Researcher: How does an antibody grip a surface where greasy side chains lie among charged ones, beside a loop of prolines and glycines? That is the problem posed by this site on the ARID domain of Arabidopsis thaliana AT-rich interactive domain-containing protein 4.

The target is: VCSEEEFLRDVMQFLLIRGHTRLVPPGGLAEFPDAVLNSKRLDLFNLYREVVSRGGFHVGNGINWKGQVFSKMRNHTLTNRMTGVGNTLKRHYETYLLEYEYAHD

The starting antibody Fv is: VH: EVQLVQSGAEVKKPGESLKISCKGSGYDMTTNYTGWVRQMPGKGLEWMGMILIKYSASRYSPSFQGQVTISADKSITTAYLQWSSLKASDTAMYYCARIDFFGTELKESPWGQGTLVTVSS VL: DIVMTQTPLSSPVTLGQPASISCRSSQSLLYNDGNTFLSWLQQRPGQPPRLLIYKASDRLSGVPDRFSGSGAGTDFTLKISRVEAEDVGVYYCMQNYSPNLTFGGGTKVEIK

This is the structural model for those sequences.
Amino acid sequence: VCSEEEFLRDVMQFLLIRGHTRLVPPGGLAEFPDAVLNSKRLDLFNLYREVVSRGGFHVGNGINWKGQVFSKMRNHTLTNRMTGVGNTLKRHYETYLLEYEYAHD
Amino acid sequence: EVQLVQSGAEVKKPGESLKISCKGSGYDMTTNYTGWVRQMPGKGLEWMGMILIKYSASRYSPSFQGQVTISADKSITTAYLQWSSLKASDTAMYYCARIDFFGTELKESPWGQGTLVTVSS
Amino acid sequence: DIVMTQTPLSSPVTLGQPASISCRSSQSLLYNDGNTFLSWLQQRPGQPPRLLIYKASDRLSGVPDRFSGSGAGTDFTLKISRVEAEDVGVYYCMQNYSPNLTFGGGTKVEIK
């Protein structure tokens, strides 16, 4: 998948066929995902890319979730006071991207 | 041109198996939903389910869950609808169609020409 | 399941006169962004269905402008402003709000 729009469409279609209807609102790409971090729609594109480039979700805490993943996301702020942002990102990844990652192994 | 082409008509007896096909061309069939719709003689349209070929992932209408198998061969961009044991009540026209759920501007939404399945003793 | 109820069952019309077909859904098909996930299909005699209208009112490319869709929420209408001989067939509403698609029972449009 070469563009963010193509990626998000692919993820939406995958989630819908797999039965995760609550994650894919009928409003399509403009409303996906229905999750917010630091007052911005969750950046699934960069979240996925940075995790996959580092070996995938199973690597766990071998990935620097705050310093290397979060720092590349549109959700990142320089004054970040989010305790546990790494765990927050892991949970979002599990919700939206983990099955998708496994389907692309 | 964008199209879906289905396999030819079938005449079968109860208890026989059957696999009918739907081949897409002119678009990337593998990254689009392909749905199956039944139309019993003189009746309306019934949703059976769909497949997303890229992921070999199918989703069934509750009414057809366990009754049919929806599958695909990605290498030839073909979806299948399959029965392990036909019943006379399976006599119907079966259509495949490209389905969209995301409200993008559609320029093409093809339906296959249909496959008539007749099951009689 | 979202139940789709279509009326009338049959709509005989005089050539050149309007036809109006109603469809009611058992729940709203409107999402918060204003999109309505209701489609209209046409099935001419001996032919497969084809899509005419999506998102309640958007005509597919190549569909004549005499076809118009309207409605929101649960009540929808397909209008043919001036019926032509080629418009004979059965019209179905279909919801794609849910991945478990459902269809109305169909309305047969025929020439008196």
């Amino acid at each position: 998948v070469c563009s963010e729009e193509e990626f998000l469409r692919d993820v939406m279609q995958f989630l819908l066929i797999r039965g995760h209807t609550r994650l894919v609102p009928p409003g399509g790409l403009a409303e996906f995902p229905d999750a917010v971090l630091n007052s911005k729609r969750l950046d699934l594109f960069n979240l996925y890319r940075e995790v996959v480039s580092r070996g995938g979700f199973h690597v766990g805490n071998g990935i620097n979730w705050k310093g290397q993943v979060f720092s590349k996301m549109r959700n990142h702020t320089l004054t970040n006071r989010m305790t546990g942002v790494g765990n927050t990102l892991k949970r979002h990844y599990e919700t939206y991207l983990l099955e998708y990652e496994y389907a692309h192994d | 041109e964008v199209q879906l082409v289905q396999s030819g008509a079938e005449v079968k007896k109860p208890g026989e198996s059957l696999k009918i096909s739907c081949k897409g061309s002119g678009y990337d069939m593998t990254t689009n939903y392909t749905g199956w719709v039944r139309q019993m003689p003189g009746k309306g349209l019934e949703w059976m389910g769909m497949i997303l070929i890229k992921y070999s992932a199918s989703r069934y209408s509750p009414s057809f869950q366990g009754q049919v198998t929806i599958s695909a061969d990605k290498s030839i961009t073909t979806a299948y609808l399959q029965w392990s044991s036909l019943k006379a009540s399976d006599t119907a026209m079966y259509y495949c169609a490209r389905i969209d759920f995301f409200g993008t501007e559609l320029k093409e939404s093809p339906w296959g020409q249909g496959t008539l399945v007749t099951v009689s003793s | 399941d979202i139940v789709m109820t279509q009326t009338p069952l049959s709509s005989p019309v005089t050539l050149g006169q309007p036809a109006s077909i109603s469809c009611r859904s058992s729940q709203s098909l409107l999402y918060n962004d204003g999109n309505t996930f209701l489609s209209w299909l046409q099935q001419r005699p001996g032919q497969p269905p084809r899509l005419l209208i999506y998102k309640a009112s958007d005509r597919l490319s190549g569909v004549p402008d005499r076809f118009s869709g309207s409605g929101a929420g649960t009540d929808f209408t397909l209008k043919i402003s001036r019926v032509e001989a080629e418009d004979v067939g059965v019209y179905y509403c279909m919801q794609n709000y849910s991945p478990n698609l459902t269809f109305g029972g169909g309305t047969k449009v025929e020439i008196k």

Modeller: Every structure and shift in binding here comes from calculation, not measurement. Numbering is sequential along each chain, rather than by an antibody scheme. Each variant is built on and compared with the incumbent, the best design so far.

Researcher: What comes of heavy-chain glutamate in place of Asn32, phenylalanine in place of Leu52 and methionine in place of Phe102?

Modeller: The asparagine hydrogen-bonds to target Arg9, the leucine touches target Gln13 and Ile17, and the phenylalanine spans target Met12, Gln13, Leu16, Val24 and Gly28. Predicted affinity falls sharply. No reliable pose emerges, so contacts cannot explain why.

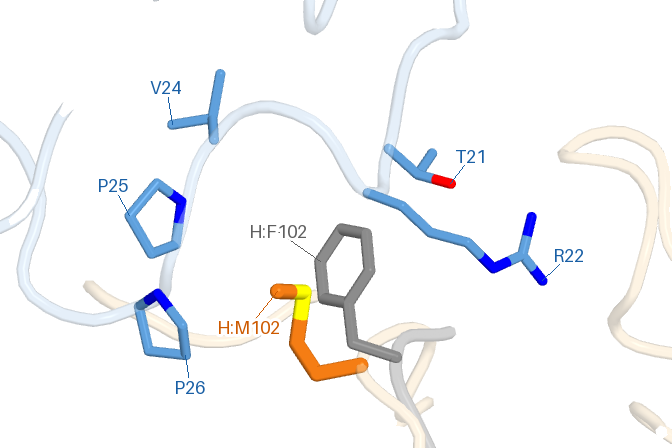
Methionine (new, orange) in place of heavy-chain Phe102 (old, gray), with target Thr21, Arg22 and Val24 to Pro26 (blue), the old binder overlaid on the new pose. In every panel, a dashed line is a polar contact in that particular model; only those that persist from model to model count as bonds in the text.

Researcher: And phenylalanine in place of heavy-chain Tyr33?

Modeller: The tyrosine lies against target Gln13, Leu16 and Ile17, hydrogen-bonding to that glutamine's backbone. The mutation is predicted to be beneficial and gives a new incumbent. The ring keeps its packing without the bond, while heavy-chain Arg59 leaves target Ile17. Perhaps burying the hydroxyl costs more than its bond repays.

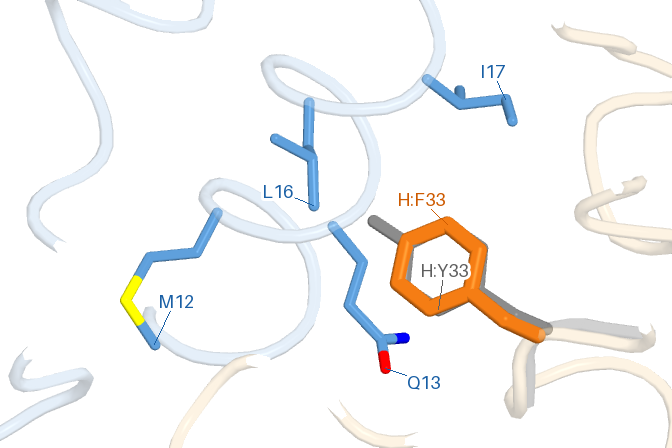
Phenylalanine in place of heavy-chain Tyr33, with target Met12, Gln13, Leu16 and Ile17.

Researcher: What about heavy-chain isoleucine in place of Leu52 and methionine in place of Phe102, with tyrosine in place of light-chain Phe37?

Modeller: The leucine meets target Gln13 and Ile17, heavy-chain Phe102 bridges helix and loop, and light-chain Phe37 touches target Pro26. The predicted loss is large. Methionine reaches target Arg9 but misses Leu16 and Val24. Losing that aromatic bridge may outweigh the tyrosine's new bond to the target Gly27 backbone, though no mutation is isolated.

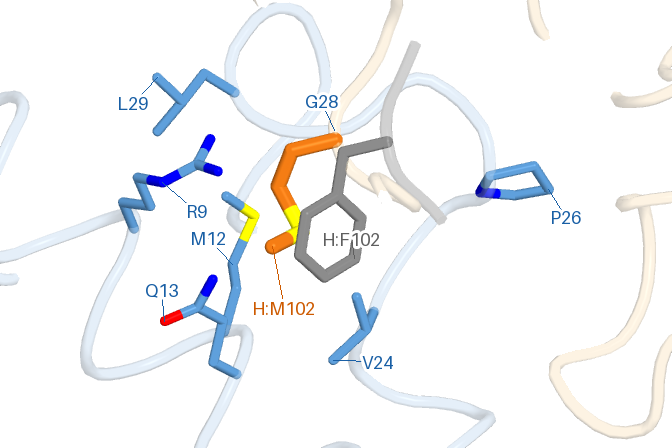
Methionine in place of heavy-chain Phe102, with target Arg9, Met12, Gln13, Val24 and Gly28.

Researcher: Suppose we put heavy-chain leucine in place of Tyr55 and tyrosine in place of Asp100, with glutamate in place of light-chain Phe37?

Modeller: Heavy-chain Tyr55 hydrogen-bonds to target Asp10 and His104 and touches Phe14 and Ala103. The aspartate has no stable partner; the phenylalanine meets target Pro26. The calculation strongly disfavors this variant. Its placement is uncertain, so lost aromatic packing is only a guess.

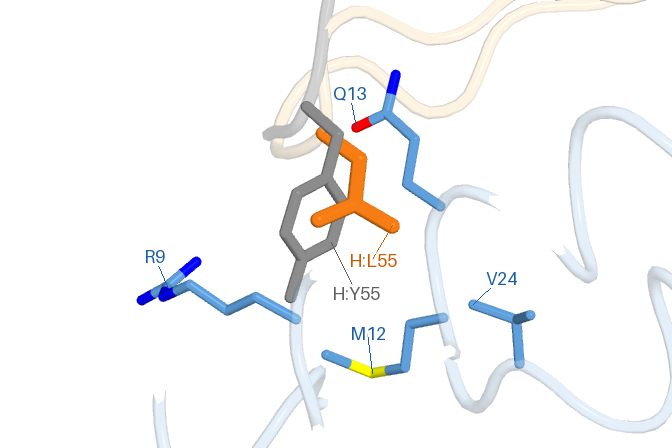
Leucine in place of heavy-chain Tyr55, with target Arg9, Met12, Gln13 and Val24, the old binder overlaid on the new pose.

Researcher: How about isoleucine in place of heavy-chain Thr31?

Modeller: The threonine's backbone hydrogen-bonds to target Gln13. This is predicted to be neutral, so the incumbent stays. The backbone now also bonds to target Arg9, but the side chain apparently matters little.

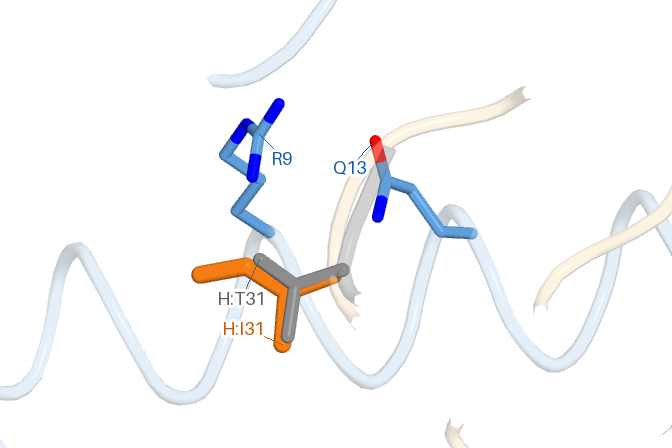
Isoleucine in place of heavy-chain Thr31, with target Arg9 and Gln13.

Researcher: And glutamate in place of heavy-chain Thr104?

Modeller: The threonine makes no lasting contact. Predicted affinity holds level, and the mutation is not kept. Glutamate only grazes target Arg9 and Leu29, probably too loosely for its charge to count.

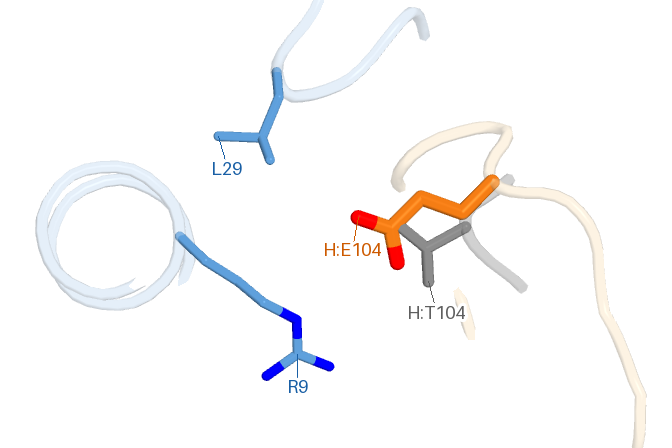
Glutamate in place of heavy-chain Thr104, with target Arg9 and Leu29.

Researcher: What does asparagine in place of heavy-chain Phe33 do?

Modeller: That ring covers target Gln13, Leu16 and Ile17. Replacing it is predicted to be severely deleterious. No dependable pose results, but a small polar amide plausibly cannot cover this greasy patch as phenylalanine or tyrosine does.

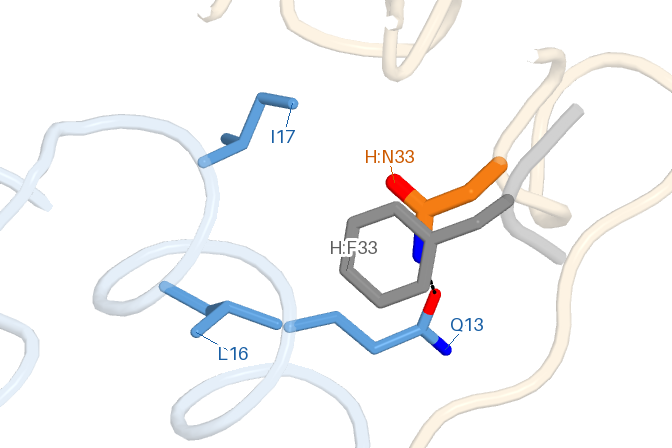
Asparagine in place of heavy-chain Phe33, with target Gln13, Leu16 and Ile17.

Researcher: And serine in place of heavy-chain Lys54?

Modeller: The lysine forms a salt bridge with target Asp10. Predicted affinity falls. Serine finds no regular partner, presumably being too short and lacking the complementary charge.

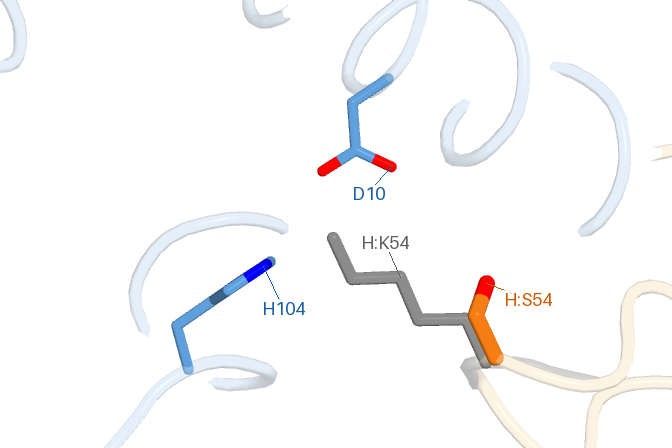
Serine in place of heavy-chain Lys54, with target Asp10 and His104.

Researcher: Consider histidine in place of heavy-chain Met50, with light-chain threonine in place of Phe37 and isoleucine in place of Tyr97.

Modeller: The methionine touches target Ile17, and both rings rest against target Pro26. The variant is disfavored by the calculation. Histidine merely brushes target Ile17, and both light-chain replacements lose the proline, suggesting that thinner nonpolar packing is responsible.

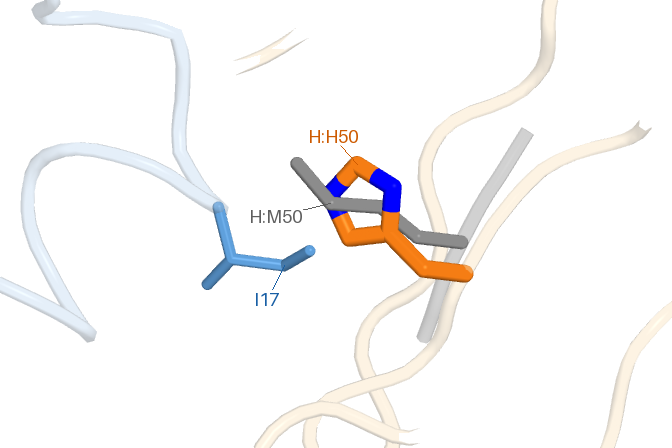
Histidine in place of heavy-chain Met50, with target Ile17.

Researcher: What of heavy-chain tyrosine in place of Phe33 and serine in place of Lys54, with tryptophan in place of light-chain Tyr97?

Modeller: The originals meet the target's Gln13, Leu16 and Ile17 patch, Asp10 and Pro26, respectively. There is a large predicted loss, with no trustworthy pose. Both heavy-chain replacements are individually less favored, so the tryptophan's share is unknown.

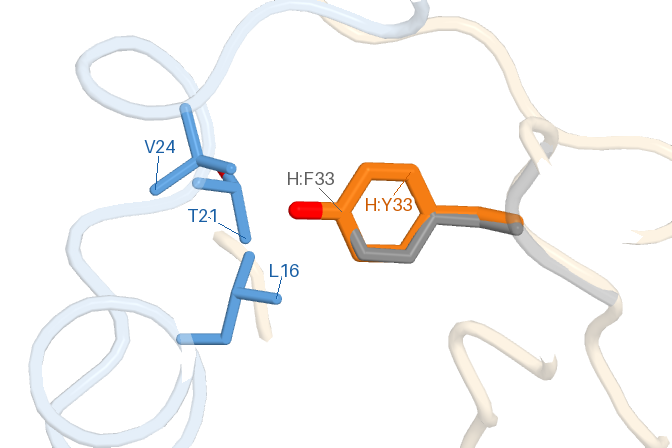
Tyrosine in place of heavy-chain Phe33, with target Leu16, Thr21 and Val24, the old binder overlaid on the new pose.

Researcher: And heavy-chain glutamine in place of Thr31, tryptophan in place of Asn32 and leucine in place of Phe101?

Modeller: In order, these contact target Gln13, Arg9 and Leu16. The combination is predicted to be deleterious. Glutamine preserves backbone bonding, tryptophan leans on target Arg9 without the hydrogen bond, and leucine scarcely reaches target Leu16. Either of those losses could contribute.

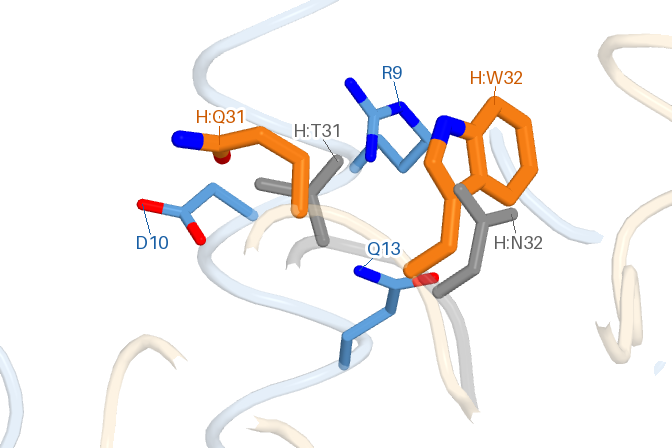
Heavy-chain glutamine in place of Thr31 and tryptophan in place of Asn32, with target Arg9, Asp10 and Gln13.

Researcher: How about heavy-chain alanine in place of Thr30 and proline in place of Phe101, with glutamate in place of light-chain Asp33?

Modeller: The threonine has no settled contact, the phenylalanine touches target Leu16, and the aspartate skims target Gly27 and Glu31. Predicted affinity is about unchanged, and the incumbent stands. Neither alanine nor glutamate engages, while proline still meets target Leu16, so an aromatic ring seems dispensable there.

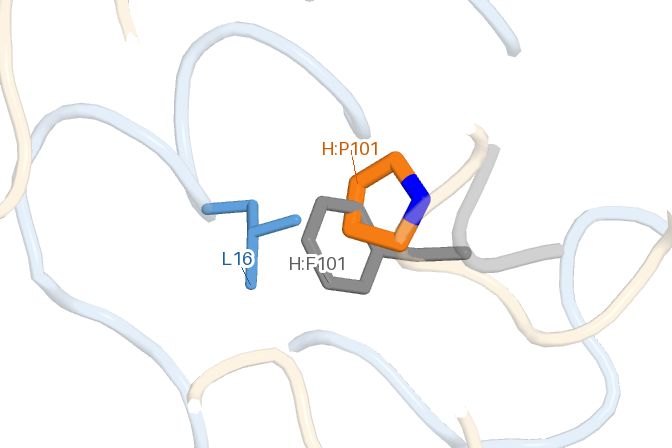
Proline in place of heavy-chain Phe101, with target Leu16.

Researcher: What follows from heavy-chain histidine in place of Tyr55, leucine in place of Phe101 and alanine in place of Gly103?

Modeller: The tyrosine bonds to target Asp10 and His104, the phenylalanine touches target Leu16, and the glycine has no consistent partner. Predicted affinity falls steeply. Leucine retains the contact and alanine's backbone bonds to target Pro26. Histidine keeps target Asp10 but loses Ala103 and His104, so its shorter reach may be part of the cause.

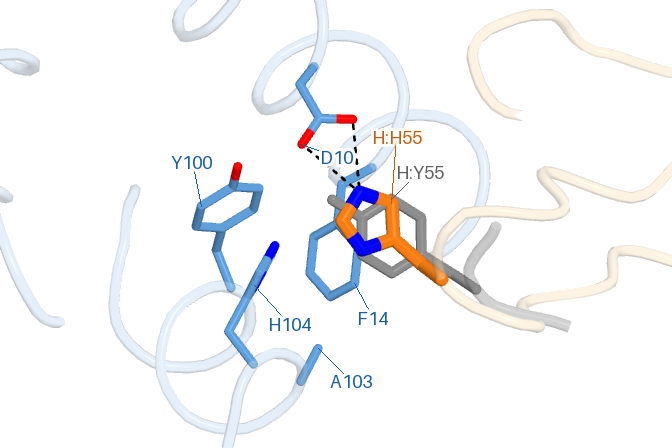
Histidine in place of heavy-chain Tyr55, with target Asp10, Phe14, Tyr100, Ala103 and His104.

Researcher: And serine in place of heavy-chain Asn32?

Modeller: The asparagine hydrogen-bonds to target Arg9. The prediction is that this is probably deleterious. Serine makes no persistent contact, perhaps because it falls short of the arginine.

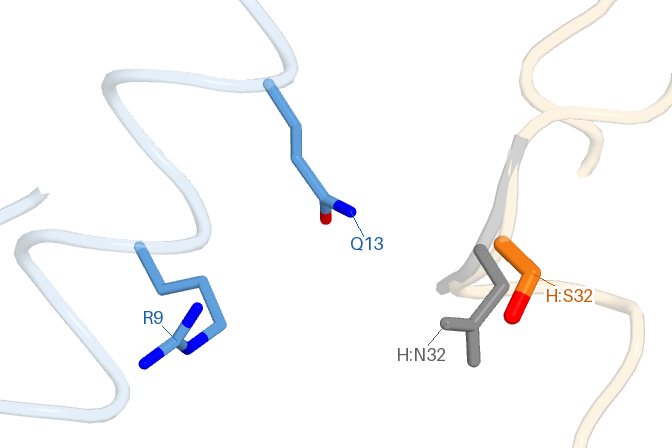
Serine in place of heavy-chain Asn32, with target Arg9 and Gln13.

Researcher: What about heavy-chain isoleucine in place of Thr31 and glutamate in place of Thr104, with asparagine in place of light-chain Asp33?

Modeller: The first threonine's backbone bonds to target Gln13, the second is unengaged, and the aspartate skims target Gly27 and Glu31. Predicted affinity rises, making this the incumbent. Isoleucine adds a backbone bond to target Arg9, glutamate grazes target Arg9 and Leu29, and asparagine settles against target Glu31. As the heavy-chain mutations are neutral singly, relief of repulsion between acids is a plausible reason, though the three may act together.

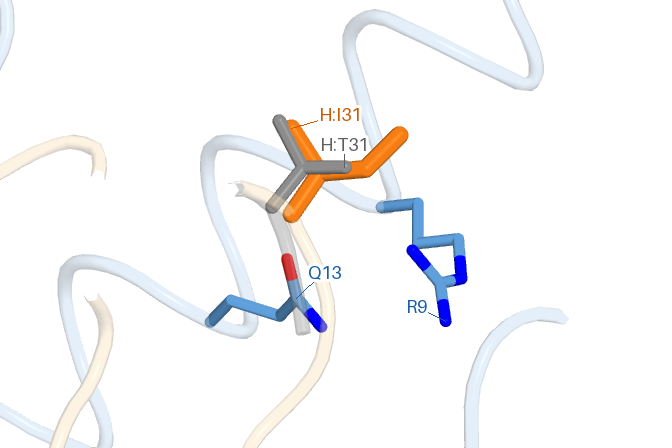
Isoleucine in place of heavy-chain Thr31, with target Arg9 and Gln13.

Researcher: And proline in place of heavy-chain Phe101, with light-chain leucine in place of Ala56 and leucine in place of Tyr97?

Modeller: The phenylalanine touches target Leu16, the alanine nothing consistently, and the tyrosine target Pro26. A slight predicted gain makes this the incumbent. Both contacts survive, and light-chain Leu56 stays unengaged. Heavy-chain Met50 gains target Leu16 and heavy-chain Phe102 a backbone bond to target Gly27, while hydrogen bonds to target Arg9 are lost. Subtle repacking may explain the gain.

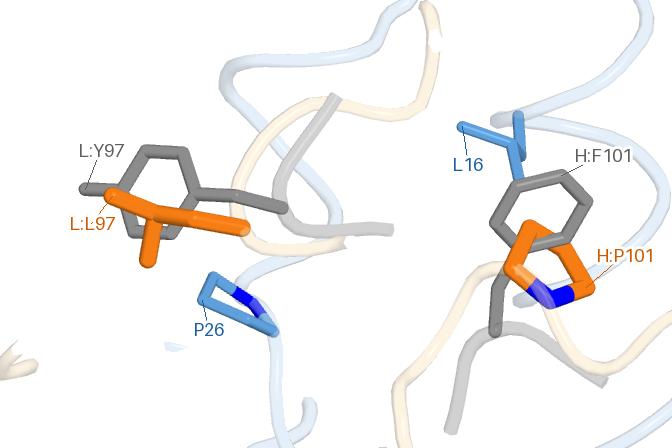
Proline in place of heavy-chain Phe101 and leucine in place of light-chain Tyr97, with target Leu16 and Pro26.

Researcher: Which design is best overall?

Modeller: This incumbent, with a large predicted gain over the start. It carries heavy-chain Ile31, Phe33, Pro101 and Glu104, and light-chain Asn33, Leu56 and Leu97. In its confidently modelled interface, heavy-chain Glu104 forms a salt bridge with target Arg9, and light-chain Asn33 hydrogen-bonds to target Glu31.

Its sequence is: VH: EVQLVQSGAEVKKPGESLKISCKGSGYDMTINFTGWVRQMPGKGLEWMGMILIKYSASRYSPSFQGQVTISADKSITTAYLQWSSLKASDTAMYYCARIDPFGEELKESPWGQGTLVTVSS VL: DIVMTQTPLSSPVTLGQPASISCRSSQSLLYNNGNTFLSWLQQRPGQPPRLLIYKLSDRLSGVPDRFSGSGAGTDFTLKISRVEAEDVGVYYCMQNLSPNLTFGGGTKVEIK

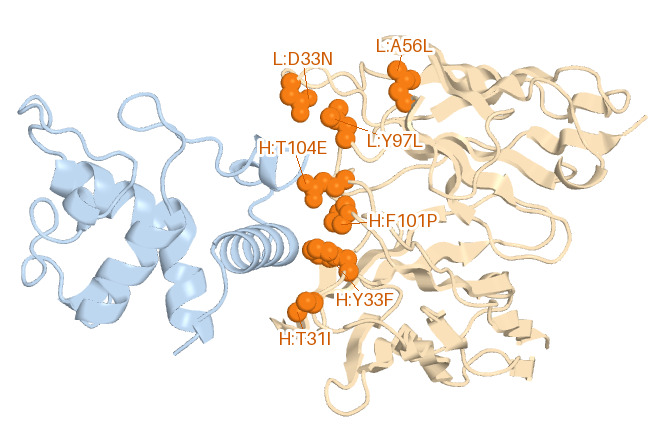
The final complex, with the target pale blue, the binder pale orange and side chains that differ from the start as orange spheres.

Researcher: So what does this target want from a binder?

Modeller: The predictions favor a nonpolar center: phenylalanine at heavy-chain 33 over target Leu16 and Ile17, and probably heavy-chain Phe102 bridging helix and loop. Around it they favor complementary polar groups: heavy-chain Lys54 at target Asp10, heavy-chain Tyr55 reaching target Asp10 and His104, heavy-chain Glu104 near target Arg9, and a neutral amide at light-chain 33 beside target Glu31. Target Pro26 appears to want nonpolar cover from light-chain 37 and 97, while heavy-chain 101 accepts proline.

They argue against a small polar residue at heavy-chain 33 and against losing the lysine's salt bridge. Less certainly, since those mutations come in groups, they disfavor replacing the rings at heavy-chain 55 and 102 or uncovering target Pro26.